# Fitting a helical minibinder to a SET domain protein

The starting design is a 71-residue minibinder that lays two helices across a surface made mostly of loops on its target, a SET domain-containing protein from Rhodobacterales.

Target sequence: MMMVRCYLAPSEIEGLGVFCHDDIARGDKVWRHDKMLDITFPESKLDSVEPHVKEFLERYSYPDINRPGYLILESDEGRFMNHSMYPNLDFADGIWGVALTDIPAGTELTCDYADFLTGVIHMQPPRHKVTAPSVTFS

Starting design: MTEAEREELEQMVRNLTLKMGYVAKYIRETKAYIAANPGTPGGEKAEVYLAYLRRSYARMARHRAAVEALL

Modelled complex:
């Protein structure tokens, strides 16, 4: 769940992005994992839904590091957050999203999707939070 | 600090340690690929990827150290 005021707007990265309404200071806690407000579901559900639903869930859900075989879908704007190889937020502890730098109001908030994955990083940032890309350099 | 606060910090350390293990694995695999494919376009892409993996590992290590200092 986002702990700061944010809004959705067109992104230069991809589709919609999450933008901060106010200035954020380095070290600020801007996000918290909220097991009561987020949807948790078994990963096996991906095999029982329509292909377009599967793509949506793969794109916006991430693995629950504390419940193997389960995925988390955020209930707020945070699920639209785009990936960057140079993110301004750190999610690696699985509990807090923390600002890596001072972030001026109106800046797009970004994360490294590898902070949410349980195993796989590849040459390009993954387009889906749950997809485990193979390492390919051809 | 409360017992709940300590448990949260300990969970953060466990999570960071797990993710650092994944990144370390991919660093080793990427280094092996570079060694097997010197001077190729794939080897050059792998060097860029290795730099990214090393940045991620270093960020996670600093994060874990900061959490451990609170315990």
């Amino acid at each position: 769940m986002m702990m700061v005021r944010c809004y959705l707007a067109p992104s230069e990265i991809e589709g919609l992005g999450v933008f901060c309404h106010d200035d954020i200071a380095r070290g600020d806690k801007v996000w918290r994992h909220d097991k009561m407000l987020d949807i948790t579901f078994p990963e096996s559900k991906l095999d029982s839904v329509e292909p377009h639903v599967k793509e949506f869930l793969e794109r916006y859900s991430y693995p629950d590091i504390n419940r193997p075989g389960y995925l988390i879908l955020e209930s707020d704007e945070g699920r639209f957050m785009n990936h960057s190889m140079y993110p301004n937020l750190d999610f690696a502890d699985g509990i807090w999203g923390v600002a890596l730098t001072d972030i001026p109001a109106g800046t797009e908030l970004t994360c490294d999707y590898a902070d949410f994955l349980t195993g796989v990083i590849h040459m390009q940032p993954p387009r889906h939070k749950v997809t485990a890309p193979s390492v390919t350099f051809s | 600090m409360t017992e709940a606060e300590r448990e949260e910090l300990e969970q953060m350390v466990r999570n960071l340690t797990l993710k650092m293990g994944y990144v370390a694995k991919y660093i080793r695999e990427t280094k092996a690929y570079i060694a097997a494919n010197p001077g190729t376009p794939g080897g050059e892409k792998a060097e860029v990827y290795l730099a990214y993996l090393r940045r991620s590992y270093a960020r996670m290590a600093r994060h874990r150290a900061a959490v451990e200092a609170l315990l």

Target residues are labelled as such; all others are the binder's. Helix 1 runs along target Ala92, Asp93 and Ile95, while helix 2 brings Arg59 against target Asp90, Asp112 and Asp115. All structures and binding outcomes here are predictions, untested by experiment.

## Around target Ala92 and Asp115

Would the Lys19→Leu, Lys45→Thr variant outcompete the starting design?

Result: No, it is predicted to lose heavily. Lys19 hydrogen-bonds to the backbone of target Asp115, whereas Lys45 only grazes the target. No reliable binding arrangement emerges, perhaps because leucine cannot supply that bond.

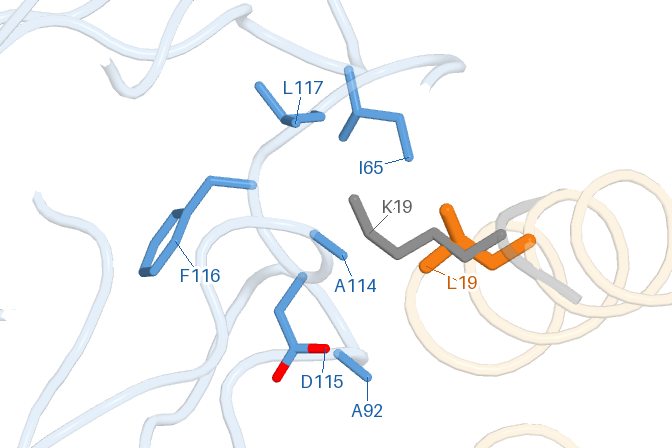
Lys19→Leu overlaid on the earlier pose near target Ala92 and Asp115, with the old side chain gray, the new orange and target residues blue. Each close-up shows one of several predicted models, with close polar atoms joined by dashes; only those that persist from model to model count as bonds in the text.

Any predicted binding penalty from Tyr52→Gln and Met60→Val?

Result: Yes, a large one. Tyr52 rests on target Met85 and hydrogen-bonds to target Asp112, while Met60 touches target Ala92. The variant finds no convincing fit, possibly because both replacements are smaller.

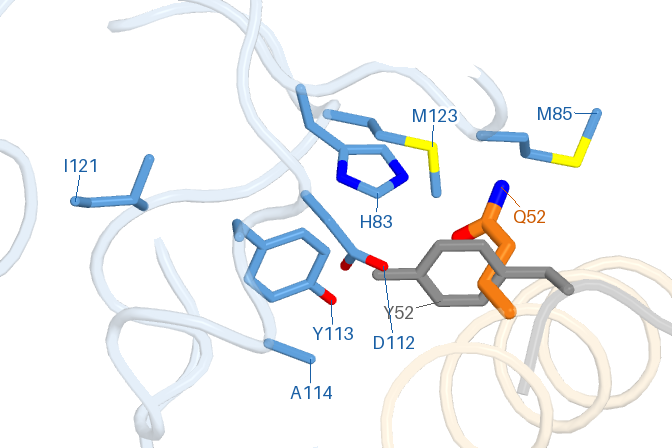
Tyr52→Gln beside target Met85 and Asp112.

Is Lys19→Asn with Tyr26→Trp a gain or a loss for predicted binding?

Result: Seemingly a large loss. The edits shorten the side chain reaching target Asp115 and enlarge the ring against target Val120 and Ile121. Without a dependable pose, the cause is unclear.

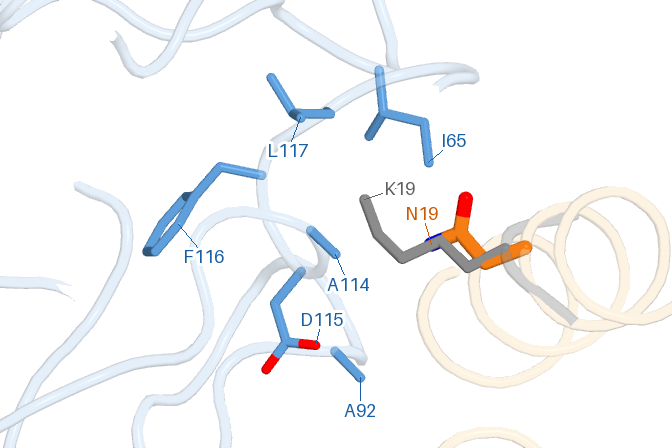
Lys19→Asn overlaid on the earlier pose near target Ala92 and Asp115.

Would the Tyr26→Trp, Met60→Tyr variant outcompete the running best?

Result: Yes, it is predicted to, and both edits carry forward. Tyr60 keeps methionine's contact with target Ala92 and adds hydrogen bonds to the side chain and backbone of target Asp115. Trp26 leans on target Ala114, while Tyr22 loses its bond to target Thr118. A hydroxyl plausibly suits this acidic patch, though the edits are not tested separately here.

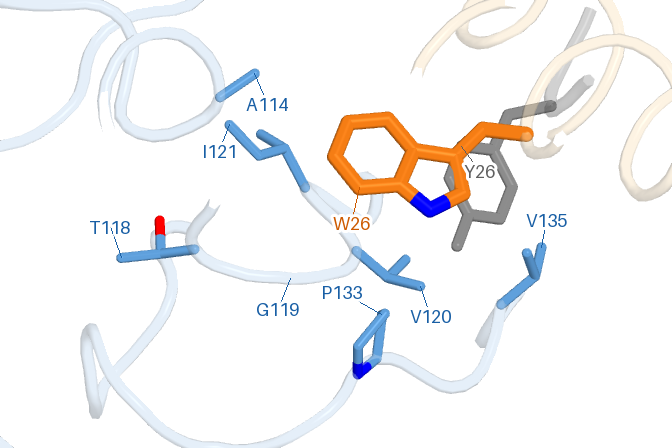
Tyr26→Trp among target Ala114, Val120 and Ile121.

Any predicted binding penalty from Lys19→Ile and Arg59→Leu?

Result: Yes, a severe one. Lys19 bonds to the backbones of target Phe91, Ala92 and Asp115, and Arg59 forms salt bridges with the target's aspartate cluster. Hydrocarbon side chains can do neither, which may explain why no credible complex appears.

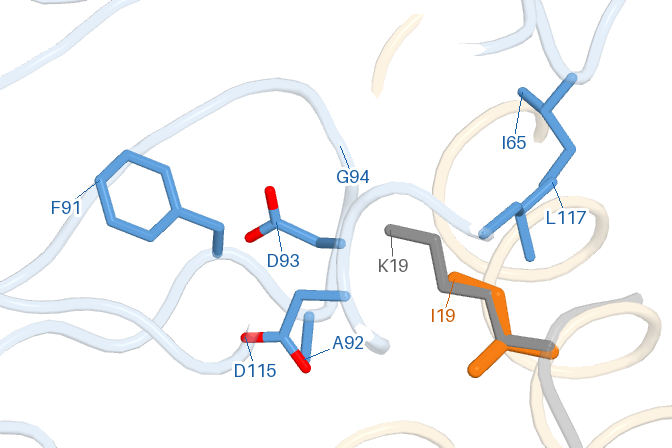
Lys19→Ile overlaid on the earlier pose near target Phe91, Ala92 and Asp115.

Is Lys19→Val alone a gain or a loss for modelled binding?

Result: Seemingly a large loss. This edit by itself leaves the binder without a reliable placement, suggesting that the target's backbone carbonyls need a hydrogen-bond donor here.

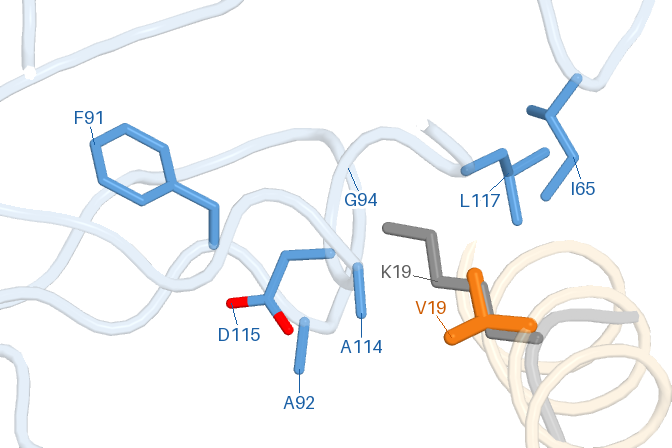
Lys19→Val overlaid on the earlier pose near target Ala92 and Asp115.

Would the Tyr60→Phe, His63→Leu variant beat the running best?

Result: No, it is expected to lose badly. The edits remove the groups that hydrogen-bond to target Asp115 and Asp93, respectively. Either removal could account for the lack of a settled pose.

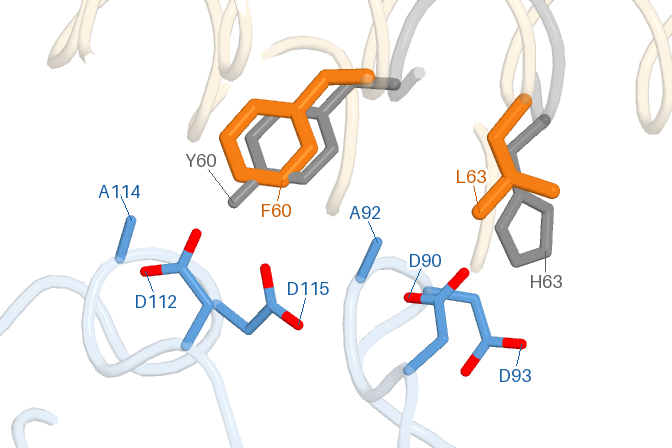
Tyr60→Phe and His63→Leu facing target Asp90, Asp93 and Asp115.

Any modelled binding penalty from Met12→Val and Tyr60→Glu?

Result: Yes, a large one, with no trustworthy fit. Valine offers less reach than methionine toward target Asp93 and Ile95, and glutamate may repel target Asp115, tyrosine's bonding partner.

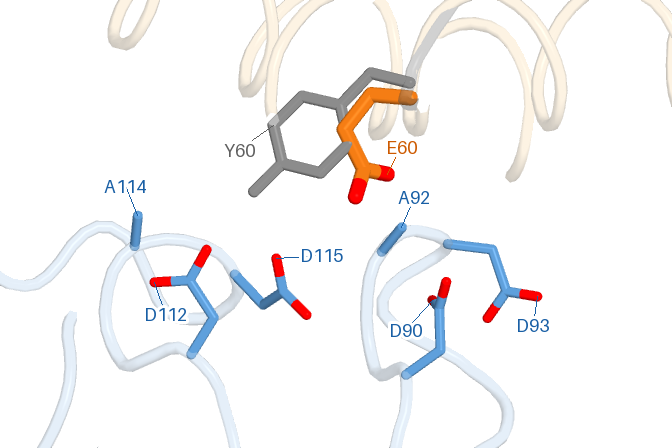
Tyr60→Glu overlaid on the earlier pose near target Ala92 and Asp115.

Is Lys19→Asn with Ala66→Gln a gain or a loss for predicted binding?

Result: Seemingly a gain, and both edits join the running best. Asn19 gives up lysine's packing, but its amide keeps a hydrogen bond to the backbone of target Ala92. Position 66 makes no lasting contact before or after. Asn19 fared poorly alongside Met60, so its value may depend on neighbours such as Tyr60.

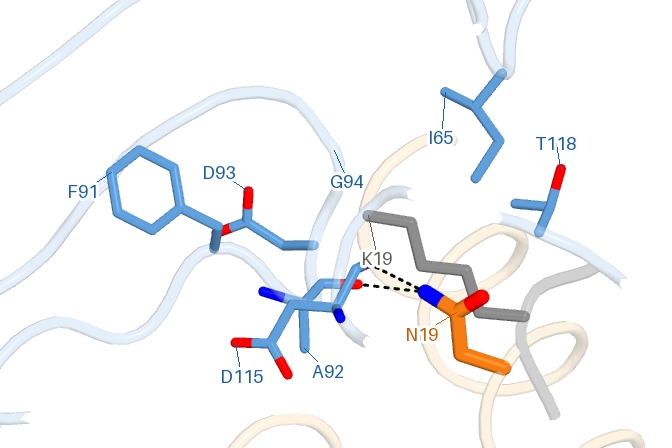
Lys19→Asn beside target Phe91, Ala92 and Asp115.

## Along helix 1 and across to position 60

Would the Lys25→Met variant outcompete the running best?

Result: No, it is predicted to fall far behind. Lys25 has no stable partner on the target, so the contacts do not explain why the variant lacks a dependable pose.

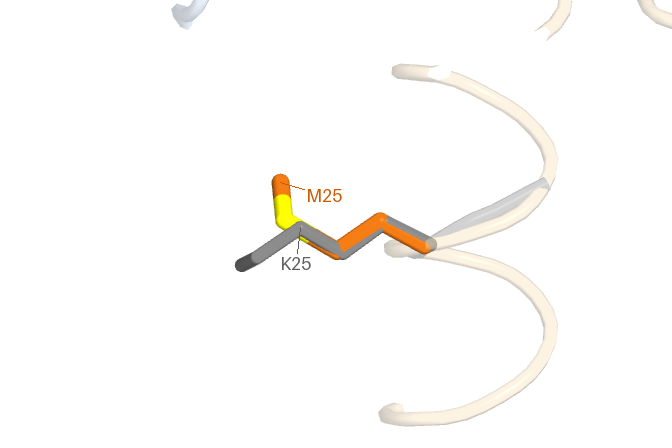
Lys25→Met overlaid on the earlier pose, with no target residue close enough to draw.

Any predicted binding penalty from Met12→Arg?

Result: None; it is a bonus, and the edit is kept. Arginine preserves methionine's packing against target Asp93, Ile95 and Trp96 and adds a salt bridge to that aspartate. This pairing apparently outweighs the nearby positive charge of target Lys29 and some lost packing at Trp26.

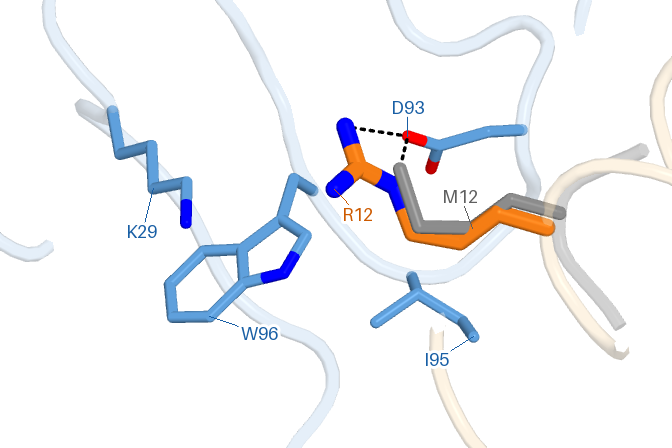
Met12→Arg among target Lys29, Asp93, Ile95 and Trp96.

Is Leu16→Phe with Tyr60→Phe a gain or a loss for computed binding?

Result: Seemingly a large loss, leaving no convincing complex. A ring may crowd target Ala92 and Asp93 where Leu16 fits, and Phe60 lacks the hydroxyl that bonds to target Asp115.

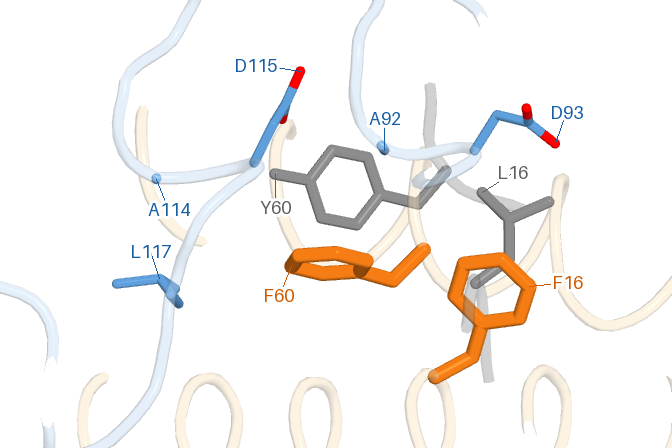
Leu16→Phe and Tyr60→Phe near target Ala92, Asp93 and Asp115.

Would the Arg12→Met, Asn19→Lys variant beat the running best?

Result: No, it is predicted to lose. Lysine bonds to the backbones of target Ala92 and Asp115, as Asn19 now does. Methionine retains the packing but forfeits the salt bridge to target Asp93, which seems the likelier cost.

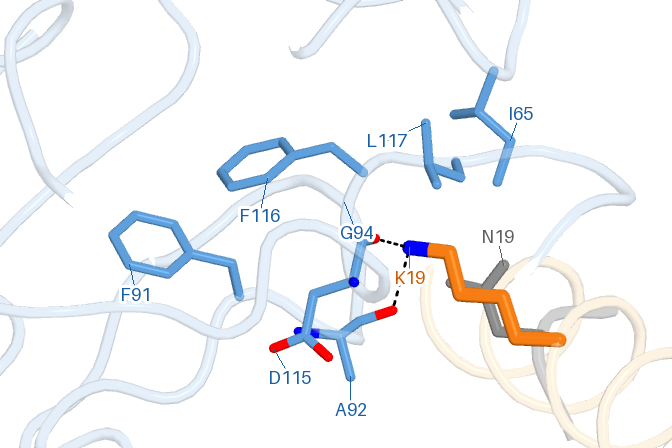
Asn19→Lys beside target Ala92 and Asp115.

Any expected binding penalty from Ala46→Ile and Tyr60→Leu?

Result: Yes, a penalty. Position 46 touches target Phe137 either way. Leu60 still meets target Ala92 but no longer touches or bonds to target Asp115, a plausible source of the decline.

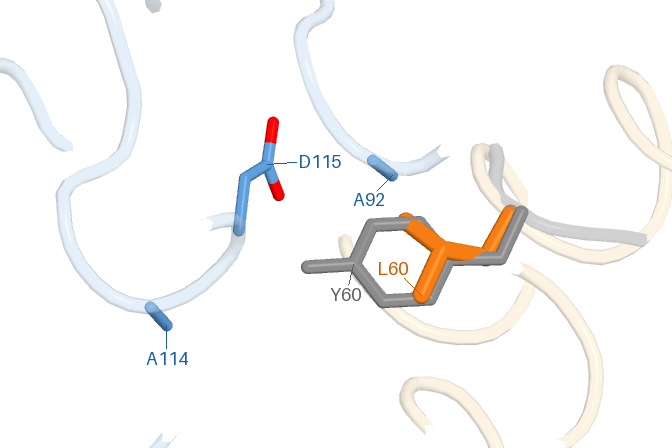
Tyr60→Leu beside target Ala92, Ala114 and Asp115.

## The aromatic edge

Is Tyr22→Phe with Tyr33→Phe a gain or a loss for predicted binding?

Result: Seemingly neither; it is a wash, and the running best stands. Phe22 still lies against target Thr118 and Gly119, and Phe33 against target Phe137, so these hydroxyls appear dispensable.

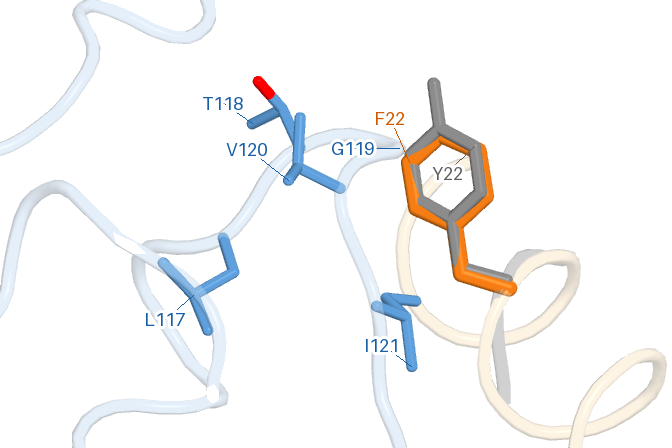
Tyr22→Phe against target Thr118 and Gly119.

## Between target Asp93 and Asp115

Would the Asn15→Lys variant outcompete the running best?

Result: No, it is predicted to lose by a wide margin. Asn15 bonds to the backbone of target Asp93; the longer lysine reaches the backbones of target Ala92 and Asp115 instead. The binder shifts, and Glu8 loses its salt bridge to target Arg32 and hydrogen bond to target Trp96. The new bonds apparently cannot compensate.

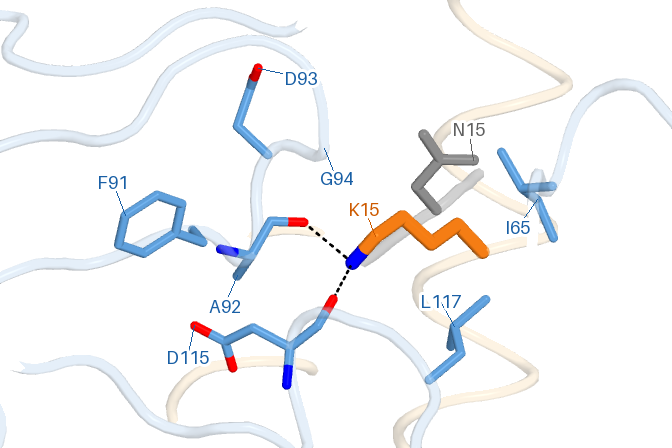
Asn15→Lys among target Ala92, Asp93 and Asp115.

Any predicted binding penalty from Asn19→Lys and Tyr60→Met?

Result: Yes, there is one. Lys19 keeps the backbone bond to target Asp115 but not to target Ala92. Met60 touches both without tyrosine's hydrogen bond, so either edit could contribute.

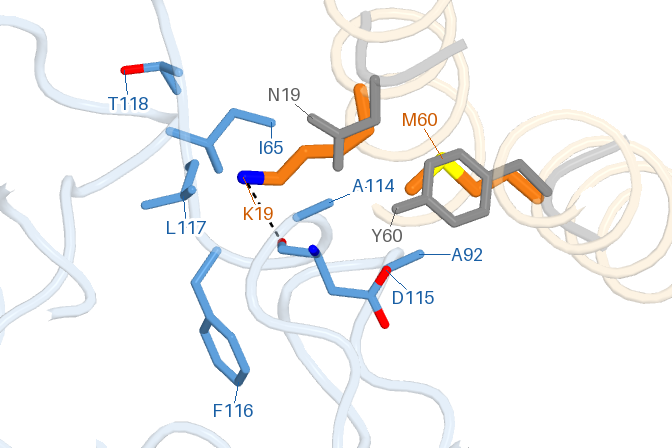
Asn19→Lys and Tyr60→Met near target Ile65, Ala92 and Asp115.

Is Arg12→Phe with Tyr60→Trp a gain or a loss for modelled binding?

Result: Seemingly a large loss, with no reliable placement. Phenylalanine cannot replace arginine's salt bridge to target Asp93, and tryptophan may be too bulky for tyrosine's place beside target Asp115.

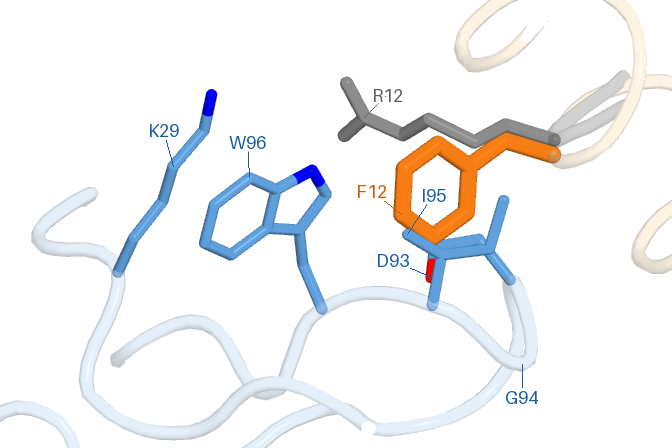
Arg12→Phe overlaid on the earlier pose near target Asp93, Ile95 and Trp96.

Would the Arg12→Met, Tyr60→Met variant beat the running best?

Result: No, it is predicted to lose heavily. The edits remove polar links to target Asp93 and Asp115, and no credible pose remains. An earlier running best differs from this variant only in having Tyr60, which supports that tyrosine's importance in this setting.

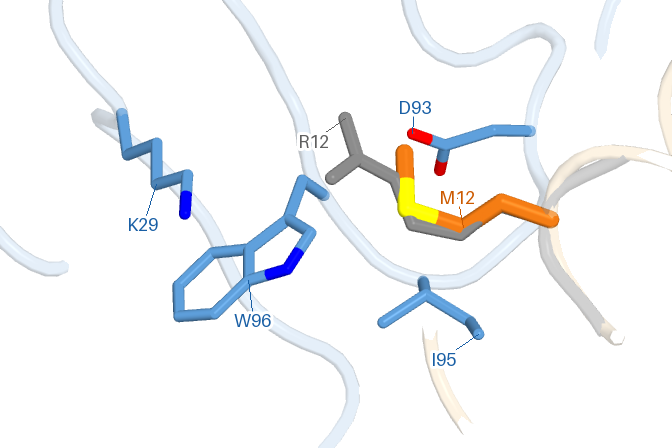
Arg12→Met overlaid on the earlier pose near target Asp93, Ile95 and Trp96.

## The whole interface

The overall best design carries Met12→Arg, Lys19→Asn, Tyr26→Trp, Met60→Tyr and Ala66→Gln. Its interface is confidently modelled, and its predicted binding is far better than the starting design's.

Final design: MTEAEREELEQRVRNLTLNMGYVAKWIRETKAYIAANPGTPGGEKAEVYLAYLRRSYARYARHRAQVEALL

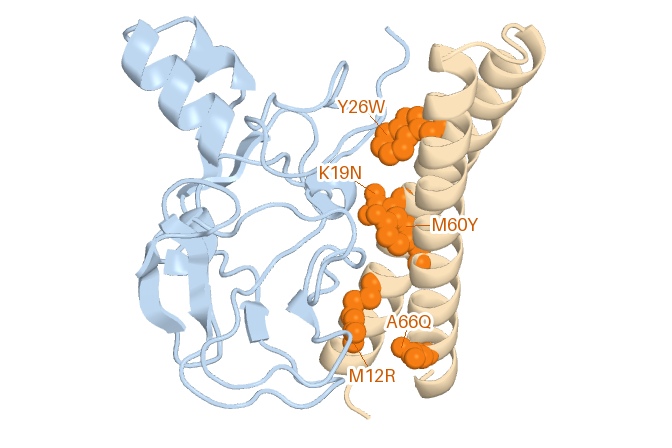
The final complex, with the target pale blue, the binder pale orange and side chains that differ from the start as orange spheres.

The predictions favor a binder that offers positive charges and hydrogen-bond donors to the target's acidic loops: Arg12 for target Asp93, Arg59 for target Asp90 and Asp115, and Tyr60 for target Asp115, with His63 bonding nearby. The target's backbone appears to want a short amide at position 15, and asparagine or lysine at 19, depending on the neighbours.

Around this centre, the favored design keeps Glu8 paired with target Arg32, Leu16 against target Ala92 and Tyr52 bonded to target Asp112, while either tyrosine or phenylalanine serves at 22 and 33. The predictions argue against hydrocarbon side chains at 19, lysine at 15, methionine at 25, and giving up Arg12 or Tyr60.